The binder covered a patch of helices and loops on a fumarate lyase N-terminal domain-containing protein from a Chloroflexota bacterium. That surface mixed aromatic and aliphatic side chains with charged groups and exposed backbone, and the 90-residue minibinder lay across it with two helices.

Target sequence: MIERYSRPQMKKIWSDENKFDQWLKVEIAVCEAWAELGEIPREDVVKIRKAGYNLNRIAEFLKVTHHDMTAFLNSVAESIGEESRFIHLGLTSPDILPTEIFLLASASL

Starting binder: MHHEDEEEWEKEELEEMIKEEREEKMELVANFRDYVEWRAESFENMAIRAARDGDGDGEKGVERIKKVVRLIIKKVEKLLEEQMEEIMNQ

This is the structural model for those sequences.
Amino acid sequence: MIERYSRPQMKKIWSDENKFDQWLKVEIAVCEAWAELGEIPREDVVKIRKAGYNLNRIAEFLKVTHHDMTAFLNSVAESIGEESRFIHLGLTSPDILPTEIFLLASASL
Amino acid sequence: MHHEDEEEWEKEELEEMIKEEREEKMELVANFRDYVEWRAESFENMAIRAARDGDGDGEKGVERIKKVVRLIIKKVEKLLEEQMEEIMNQ
């Protein structure tokens, strides 16, 4: 059991945080743009601005998604409440849960 | 004599640190660009799906979604330019 991180391991952690911090800025900007267009309520954007991510959760999601950007977004969605429904806008998940999302969209019509 | 050797060693270590920092910045910029491009593709795919699912909104629905997606992409690309400049100027 490693009780402390080596210098290369700490450098990797900080490099990942720098990367994901930038990706998070993109996601918040996306949501703010949707709010300007009236597609996301401003009260939800306020909550989305408080979103974060967790490196351990991203690593866990990566084992399933095999795709770091999707794993990151799943971690972001976990960091907030029901407003997380806006985090996956534009993403395709053809094999995971199209039925539940489809039912919700159909009901709102 | 030993003093001169220490100065040369310190100079070489500094050059190595500068090279390492530059490589880290270049990697961060590349990763950021890749993420933005991936998200742009995801929104383009959203527009395509909307065209298939349009209920009486066929070609008009696609055009509406395409306009919205283009606006989102422009805003995200602007953010990309700003953040890339900040990264390179650190």

Structures and outcomes alike were computed, with each change judged from a predicted interface rather than measured. Every mutant was made from the running best and compared with it.

The first mutant was R39K/M46S, in the binder's first helix. R39 had formed a salt bridge with target E27 and a hydrogen bond to the backbone of target L89, while M46 rested on target G90. Together, the replacements severely impaired predicted binding. No reliable pose emerged. Lysine keeps the charge, but may not bridge two partners as arginine can.

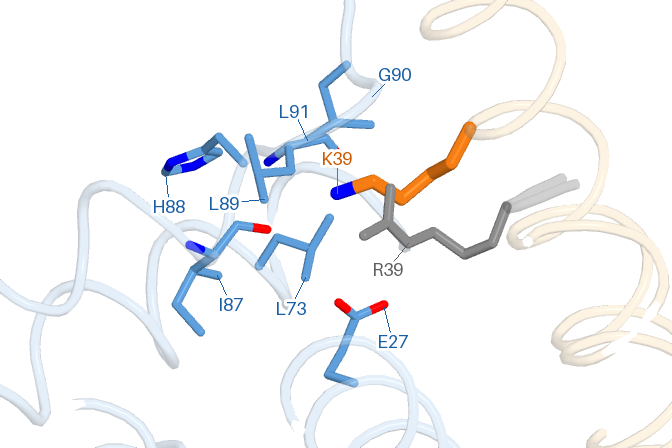
R39K overlaid on the earlier pose near target E27 and L89, with the old side chain gray, the new one orange and target residues blue. Only one of the repeated predictions is pictured each time, with dashes for its possible hydrogen bonds; the description keeps to bonds found in a majority of the models.

In D34E/F43V, binder D34 had only grazed target M69, whereas F43 had packed against target V30, W34, L89 and G90. The result was a predicted loss of affinity. E34 remained peripheral, and V43 merely brushed target W34 and G90, probably too short to fill the ring's hydrophobic space.

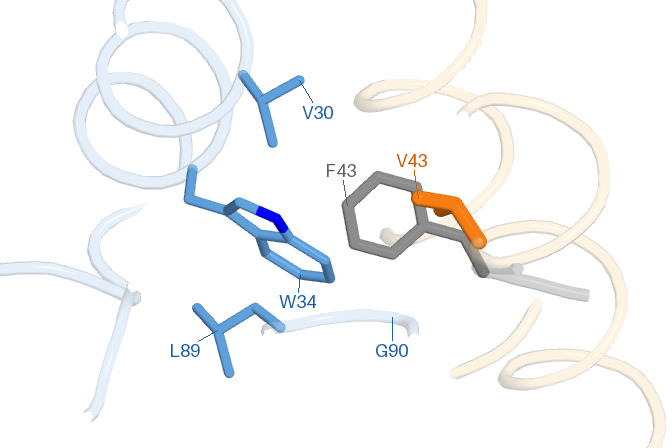
F43V beside target V30, W34, L89 and G90.

N31M/I87T changed an asparagine lying against target K19 and a second-helix isoleucine with no steady contact. This was a large predicted regression from the running best. The binder could not be placed with confidence, and the sparse original contacts did not explain why.

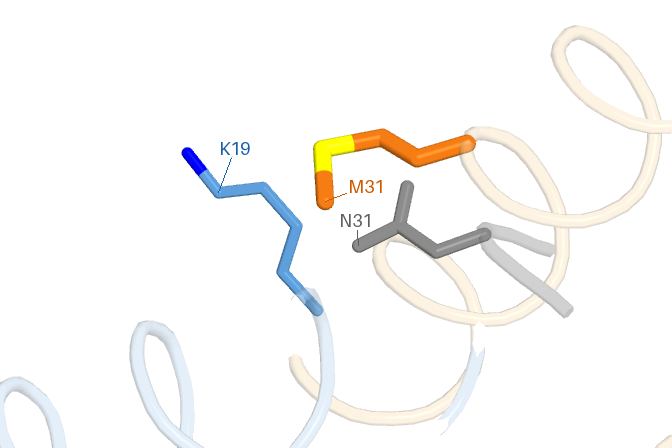
N31M beside target K19.

F32K/Y35F/V68I touched both helices. F32 had covered target Q22 and V26, and V68 target W34 and L37. Y35 had nestled among target W23, V26, E27, M69 and F72, hydrogen-bonding to E27. The trio was a major setback for modelled binding and left no dependable pose. Losing the tyrosine hydroxyl or putting a charge beside target V26 could each have contributed.

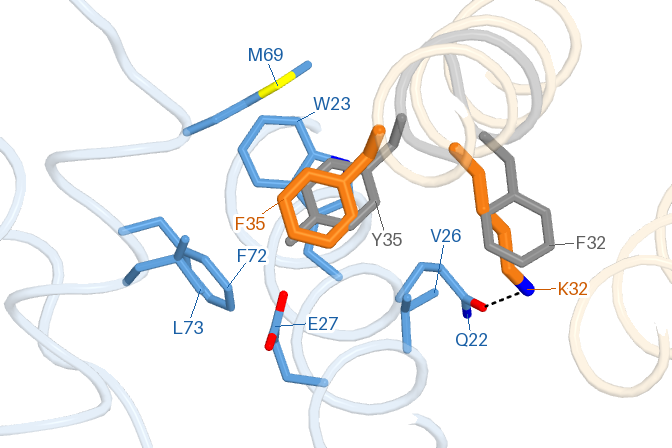
Y35F and F32K among target Q22, W23, V26, E27 and M69.

Y35L/W38T replaced that tyrosine along with binder W38, which had lain against target H67, M69, L73 and L91. The pair greatly weakened predicted binding. The pose became uncertain, plausibly because two small side chains could not cover the surface of two large rings.

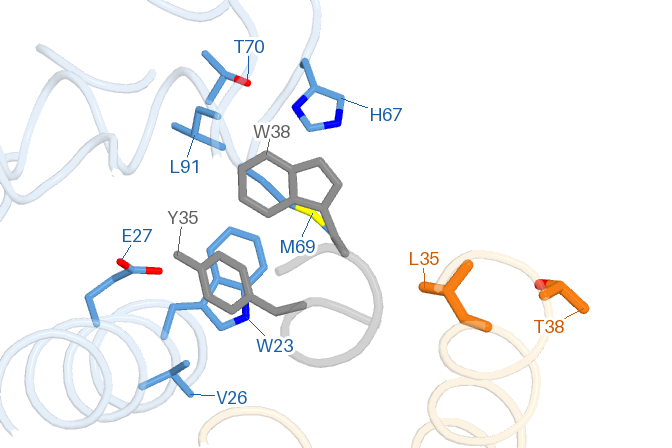
Y35L and W38T overlaid on the earlier pose near target W23, E27, H67, M69 and L91.

D57V/Q83F altered a loop aspartate with no steady contact and a second-helix glutamine that skimmed target Q22 and K25. Predicted affinity rose, and this mutant became the running best. V57 still had no regular partner and F83 only brushed target Q22, although binder N31 gained packing and a hydrogen bond with target W23. The replacements' own contacts did not account for the gain.

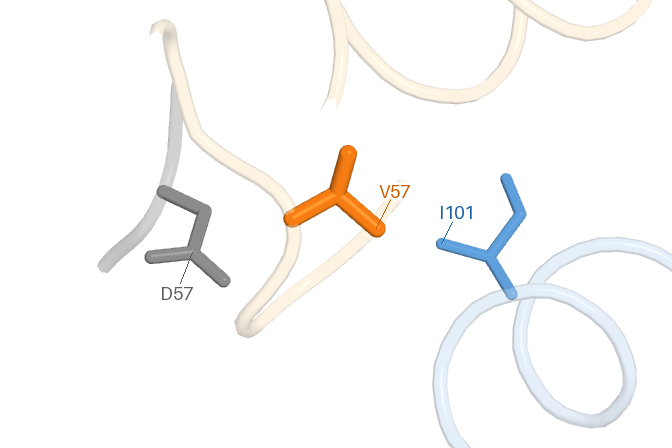
D57V near target I101, with the old binder overlaid on the new pose.

In M46E/L71I, binder M46 had sat on target G90, and L71 on target A33 and L37. The model showed a regression from the running best. I71 kept both partners, but E46 hardly reached target G90 and T92. A carboxylate was probably a poor cover for this uncharged loop.

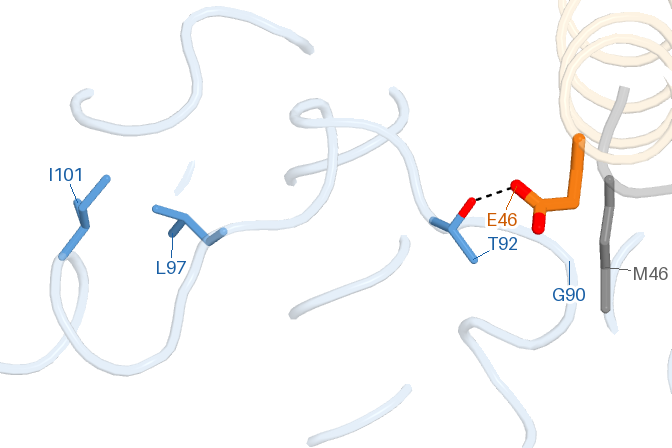
M46E near target G90, T92, L97 and I101.

F32D/Y35H/V76A replaced three binder residues that had all packed on target V26, with Y35 also bonding to target E27. The combination set predicted binding far back. No credible pose remained, perhaps because so much nonpolar cover left one patch at once.

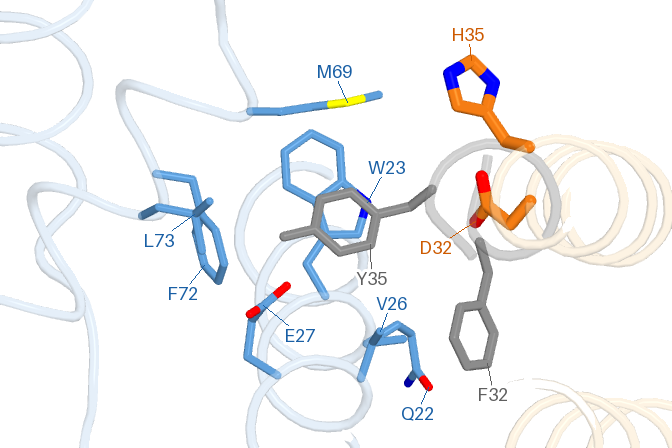
Y35H and F32D overlaid on the earlier pose near target Q22, W23, V26 and E27.

F32L/S42M/V68A changed the binder's contacts with target Q22 and V26, with G90, and with W34 and L37, respectively. The three improved predicted binding and were carried forward. L32 kept target Q22, A68 kept W34, and M42 reached L91 as well as G90. Binder V36 now met target V26, binder I72 moved from target V30 toward A33, and R39 added a hydrogen bond to the backbone of target I87. Smaller side chains may have let the helices settle while methionine covered more loop, but no replacement could be credited alone.

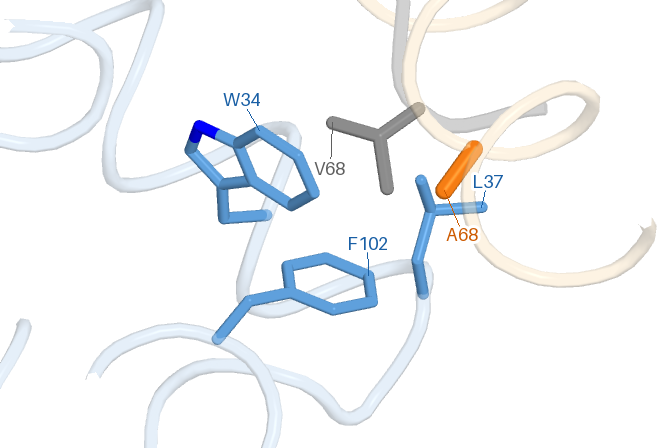
V68A near target W34 and L37, with the old binder overlaid on the new pose.

Y35N/M42L/I72E altered the binder's tyrosine, its methionine on target G90 and L91, and its isoleucine on target A33, W34 and L37. Computed affinity fell steeply. There was no trustworthy pose; a missing ring and a charge facing hydrophobic residues were both plausible causes.

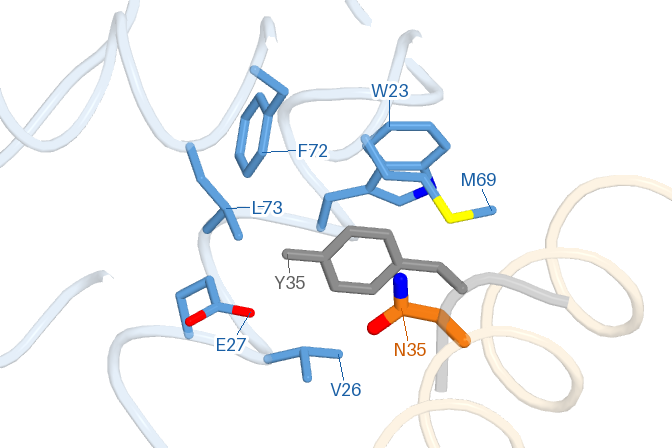
Y35N overlaid on the earlier pose among target W23, V26, E27, M69 and F72.

In L32F/L79A, binder L32 had touched target Q22, and L79 target A29. The prediction fell below the running best. F32 regained target V26 as binder V36 lost it, while A79 made no steady contact. Restoring the ring apparently traded one contact for another, leaving the lost leucine uncompensated.

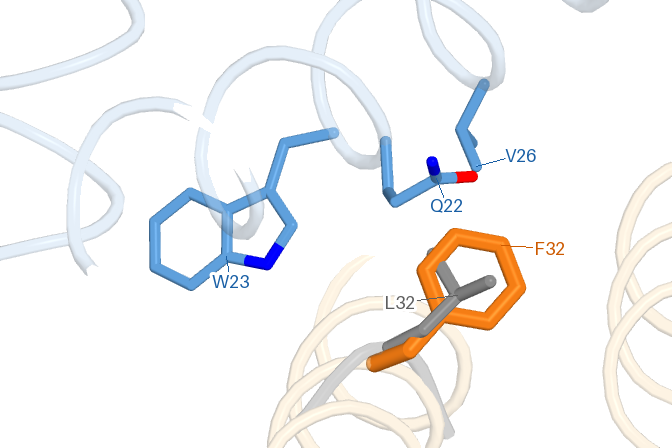
L32F beside target Q22, W23 and V26.

A68I/I87D changed the binder's alanine against target W34 and its isoleucine, by then against target Q22. This was a severe setback for predicted binding. D87 lost its partner. I68 spread over target A33, W34 and L37, but binder I72 lost those same residues and shifted to target V30. The added bulk seemed to displace a useful neighbour.

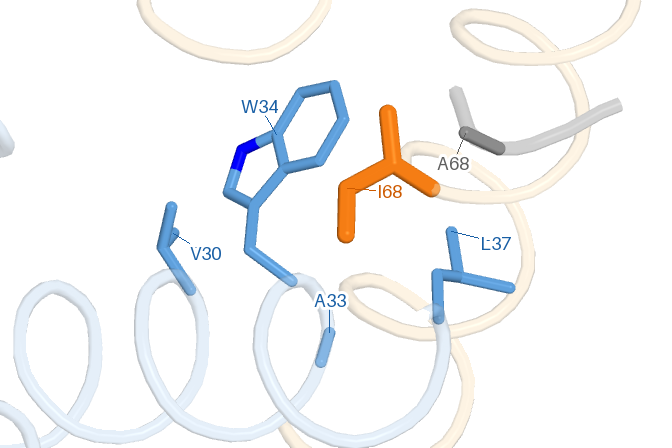
A68I near target V30, A33, W34 and L37, with the old binder overlaid on the new pose.

Y35N/E86Q replaced the tyrosine beside target W23 and E27, and a binder glutamate that had formed a salt bridge with target K25. The pair sharply impaired modelled binding, leaving the pose unresolved. Every mutant lacking Y35 had fared this way, which suggested that both ring and hydroxyl mattered, although it was never changed alone.

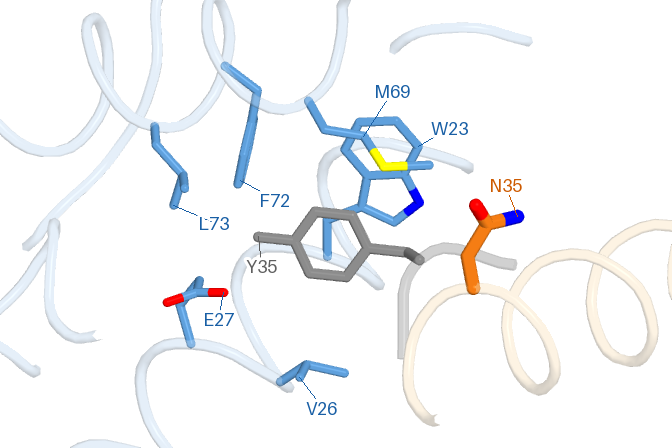
Y35N overlaid on the earlier pose near target W23, V26, E27 and F72.

In I72L/I87H, the binder's isoleucines had packed on target A33, W34 and L37, and on target Q22, respectively. The outcome was a large loss of predicted affinity. L72 touched only target V30, H87 had no steady partner, and R39 lost its bond to the target I87 backbone. New contacts with target K11 and L37 evidently did not compensate. Side-chain shape probably mattered here as well as hydrophobicity.

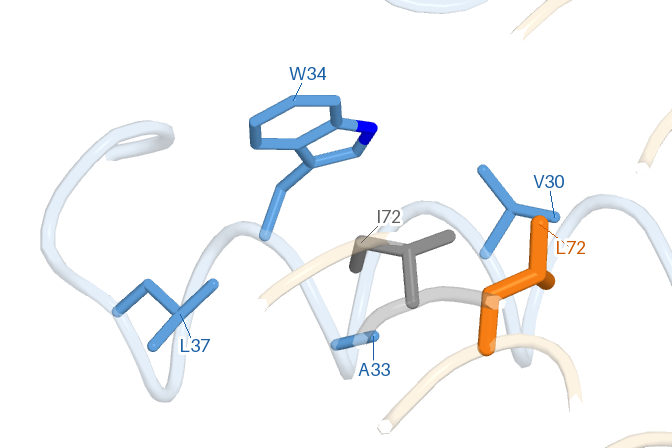
I72L beside target V30, A33, W34 and L37.

F43K/R49K changed the binder's ring against target V30, W34, L89 and G90, and an arginine that now only skirted the target loop around T92. The prediction dropped far below the running best, with no convincing pose. Forcing a charge into the ring's nonpolar site was the likelier cause.

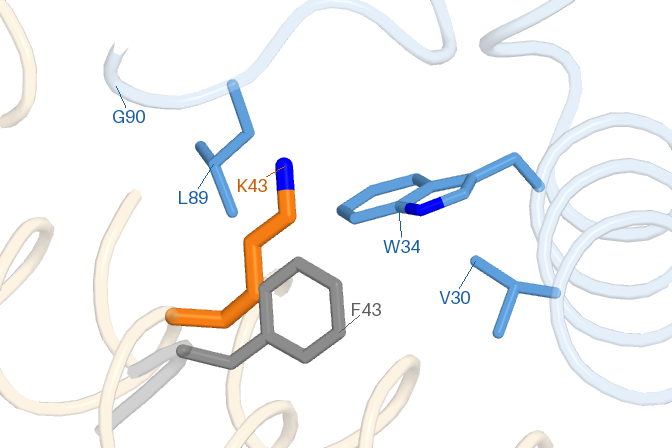
F43K among target V30, W34, L89 and G90.

R49Q/L71S replaced the same loosely engaged arginine and the binder's leucine on target L37. The change was roughly neutral for predicted binding and was not kept. Q49 packed on target L97 and S71 still met target L37, suggesting that both positions had some latitude.

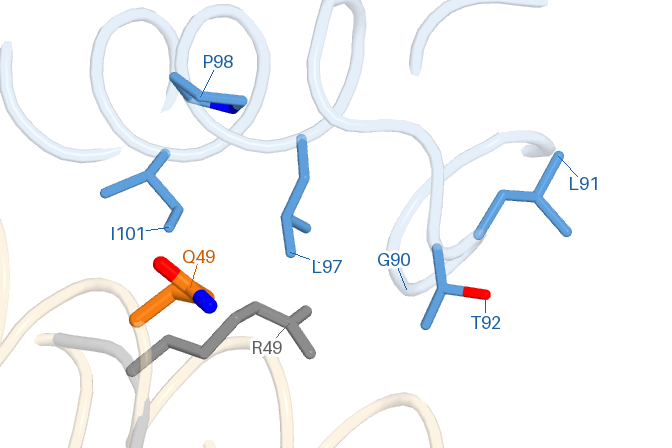
R49Q near target T92, L97 and I101.

In L28Y/V57E/F83Y, binder L28 had lain on target N18, K19 and Q22, V57 had lacked a steady partner, and F83 had come to rest on target K25 and V26. The trio impaired predicted binding. The pose shifted: Y28 kept only target N18, Y83 hydrogen-bonded to that same residue, and E57 remained unengaged. Binder E86 lost its salt bridge with target K25. The new hydrogen bond probably did not repay the disturbed packing.

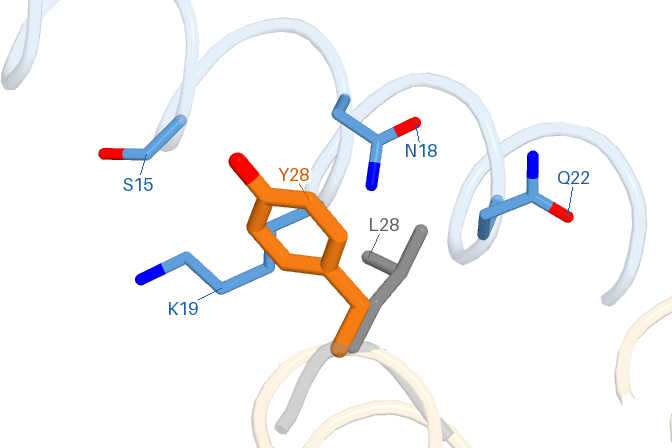
L28Y near target N18, K19 and Q22.

R70K/K75V changed a binder arginine with no steady contact and a lysine that had packed on target A33 and paired with target E36. Predicted affinity increased, and both replacements were kept. K70 stayed off the target, and V75 retained target A33 without the salt bridge. Binder R64 gained packing and a hydrogen bond with target S108, and binder I65 met target I101. The benefit may have been indirect, through a small adjustment of the second helix.

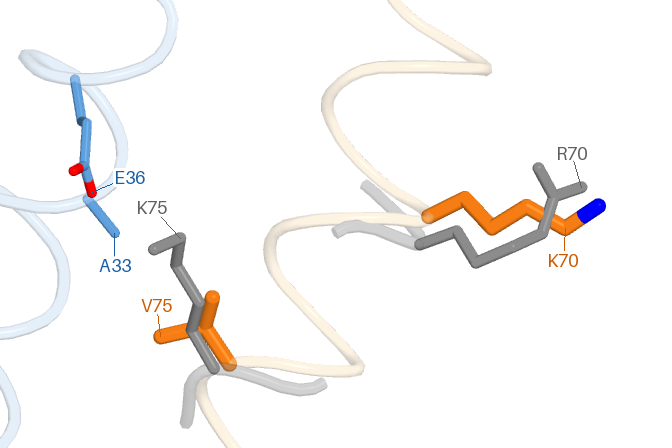
K75V and R70K with target A33 and E36.

That mutant was the overall best. It carried F32L/S42M/D57V/V68A/R70K/K75V/Q83F, had a confidently modelled interface, and was predicted to bind far better than the start.

Final binder: MHHEDEEEWEKEELEEMIKEEREEKMELVANLRDYVEWRAEMFENMAIRAARDGDGVGEKGVERIKKAVKLIIKVVEKLLEEFMEEIMNQ

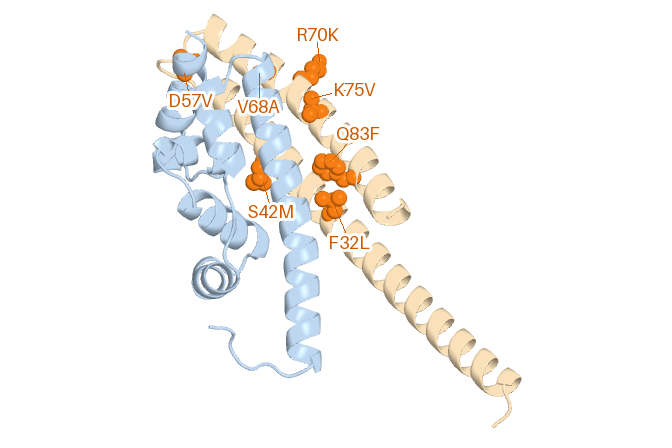
The final complex, with the target pale blue, the binder pale orange and side chains that differ from the start as orange spheres.

The predictions favored a first helix with tyrosine at 35 to pack beside target W23 and bond to E27, tryptophan at 38 against target M69 and L73, and phenylalanine at 43 against target V30 and W34. Arginine at 39 linked target E27 to the loop backbone, and methionines at 42 and 46 covered the loop around target G90. On the second helix, they favored a small residue at 68 beside isoleucine at 72, and nonpolar side chains at 75, 79, 83 and 87 along the target helix from Q22 to A33.

They disfavored shrinking the first helix's aromatic residues, placing charges against nonpolar patches, and crowding binder position 68. Salt bridges were not all alike: the binder's link to target E36 was dispensable, while those to target E27 and K25 persisted in the best design. Because replacements always came in groups, each of these preferences remained an inference.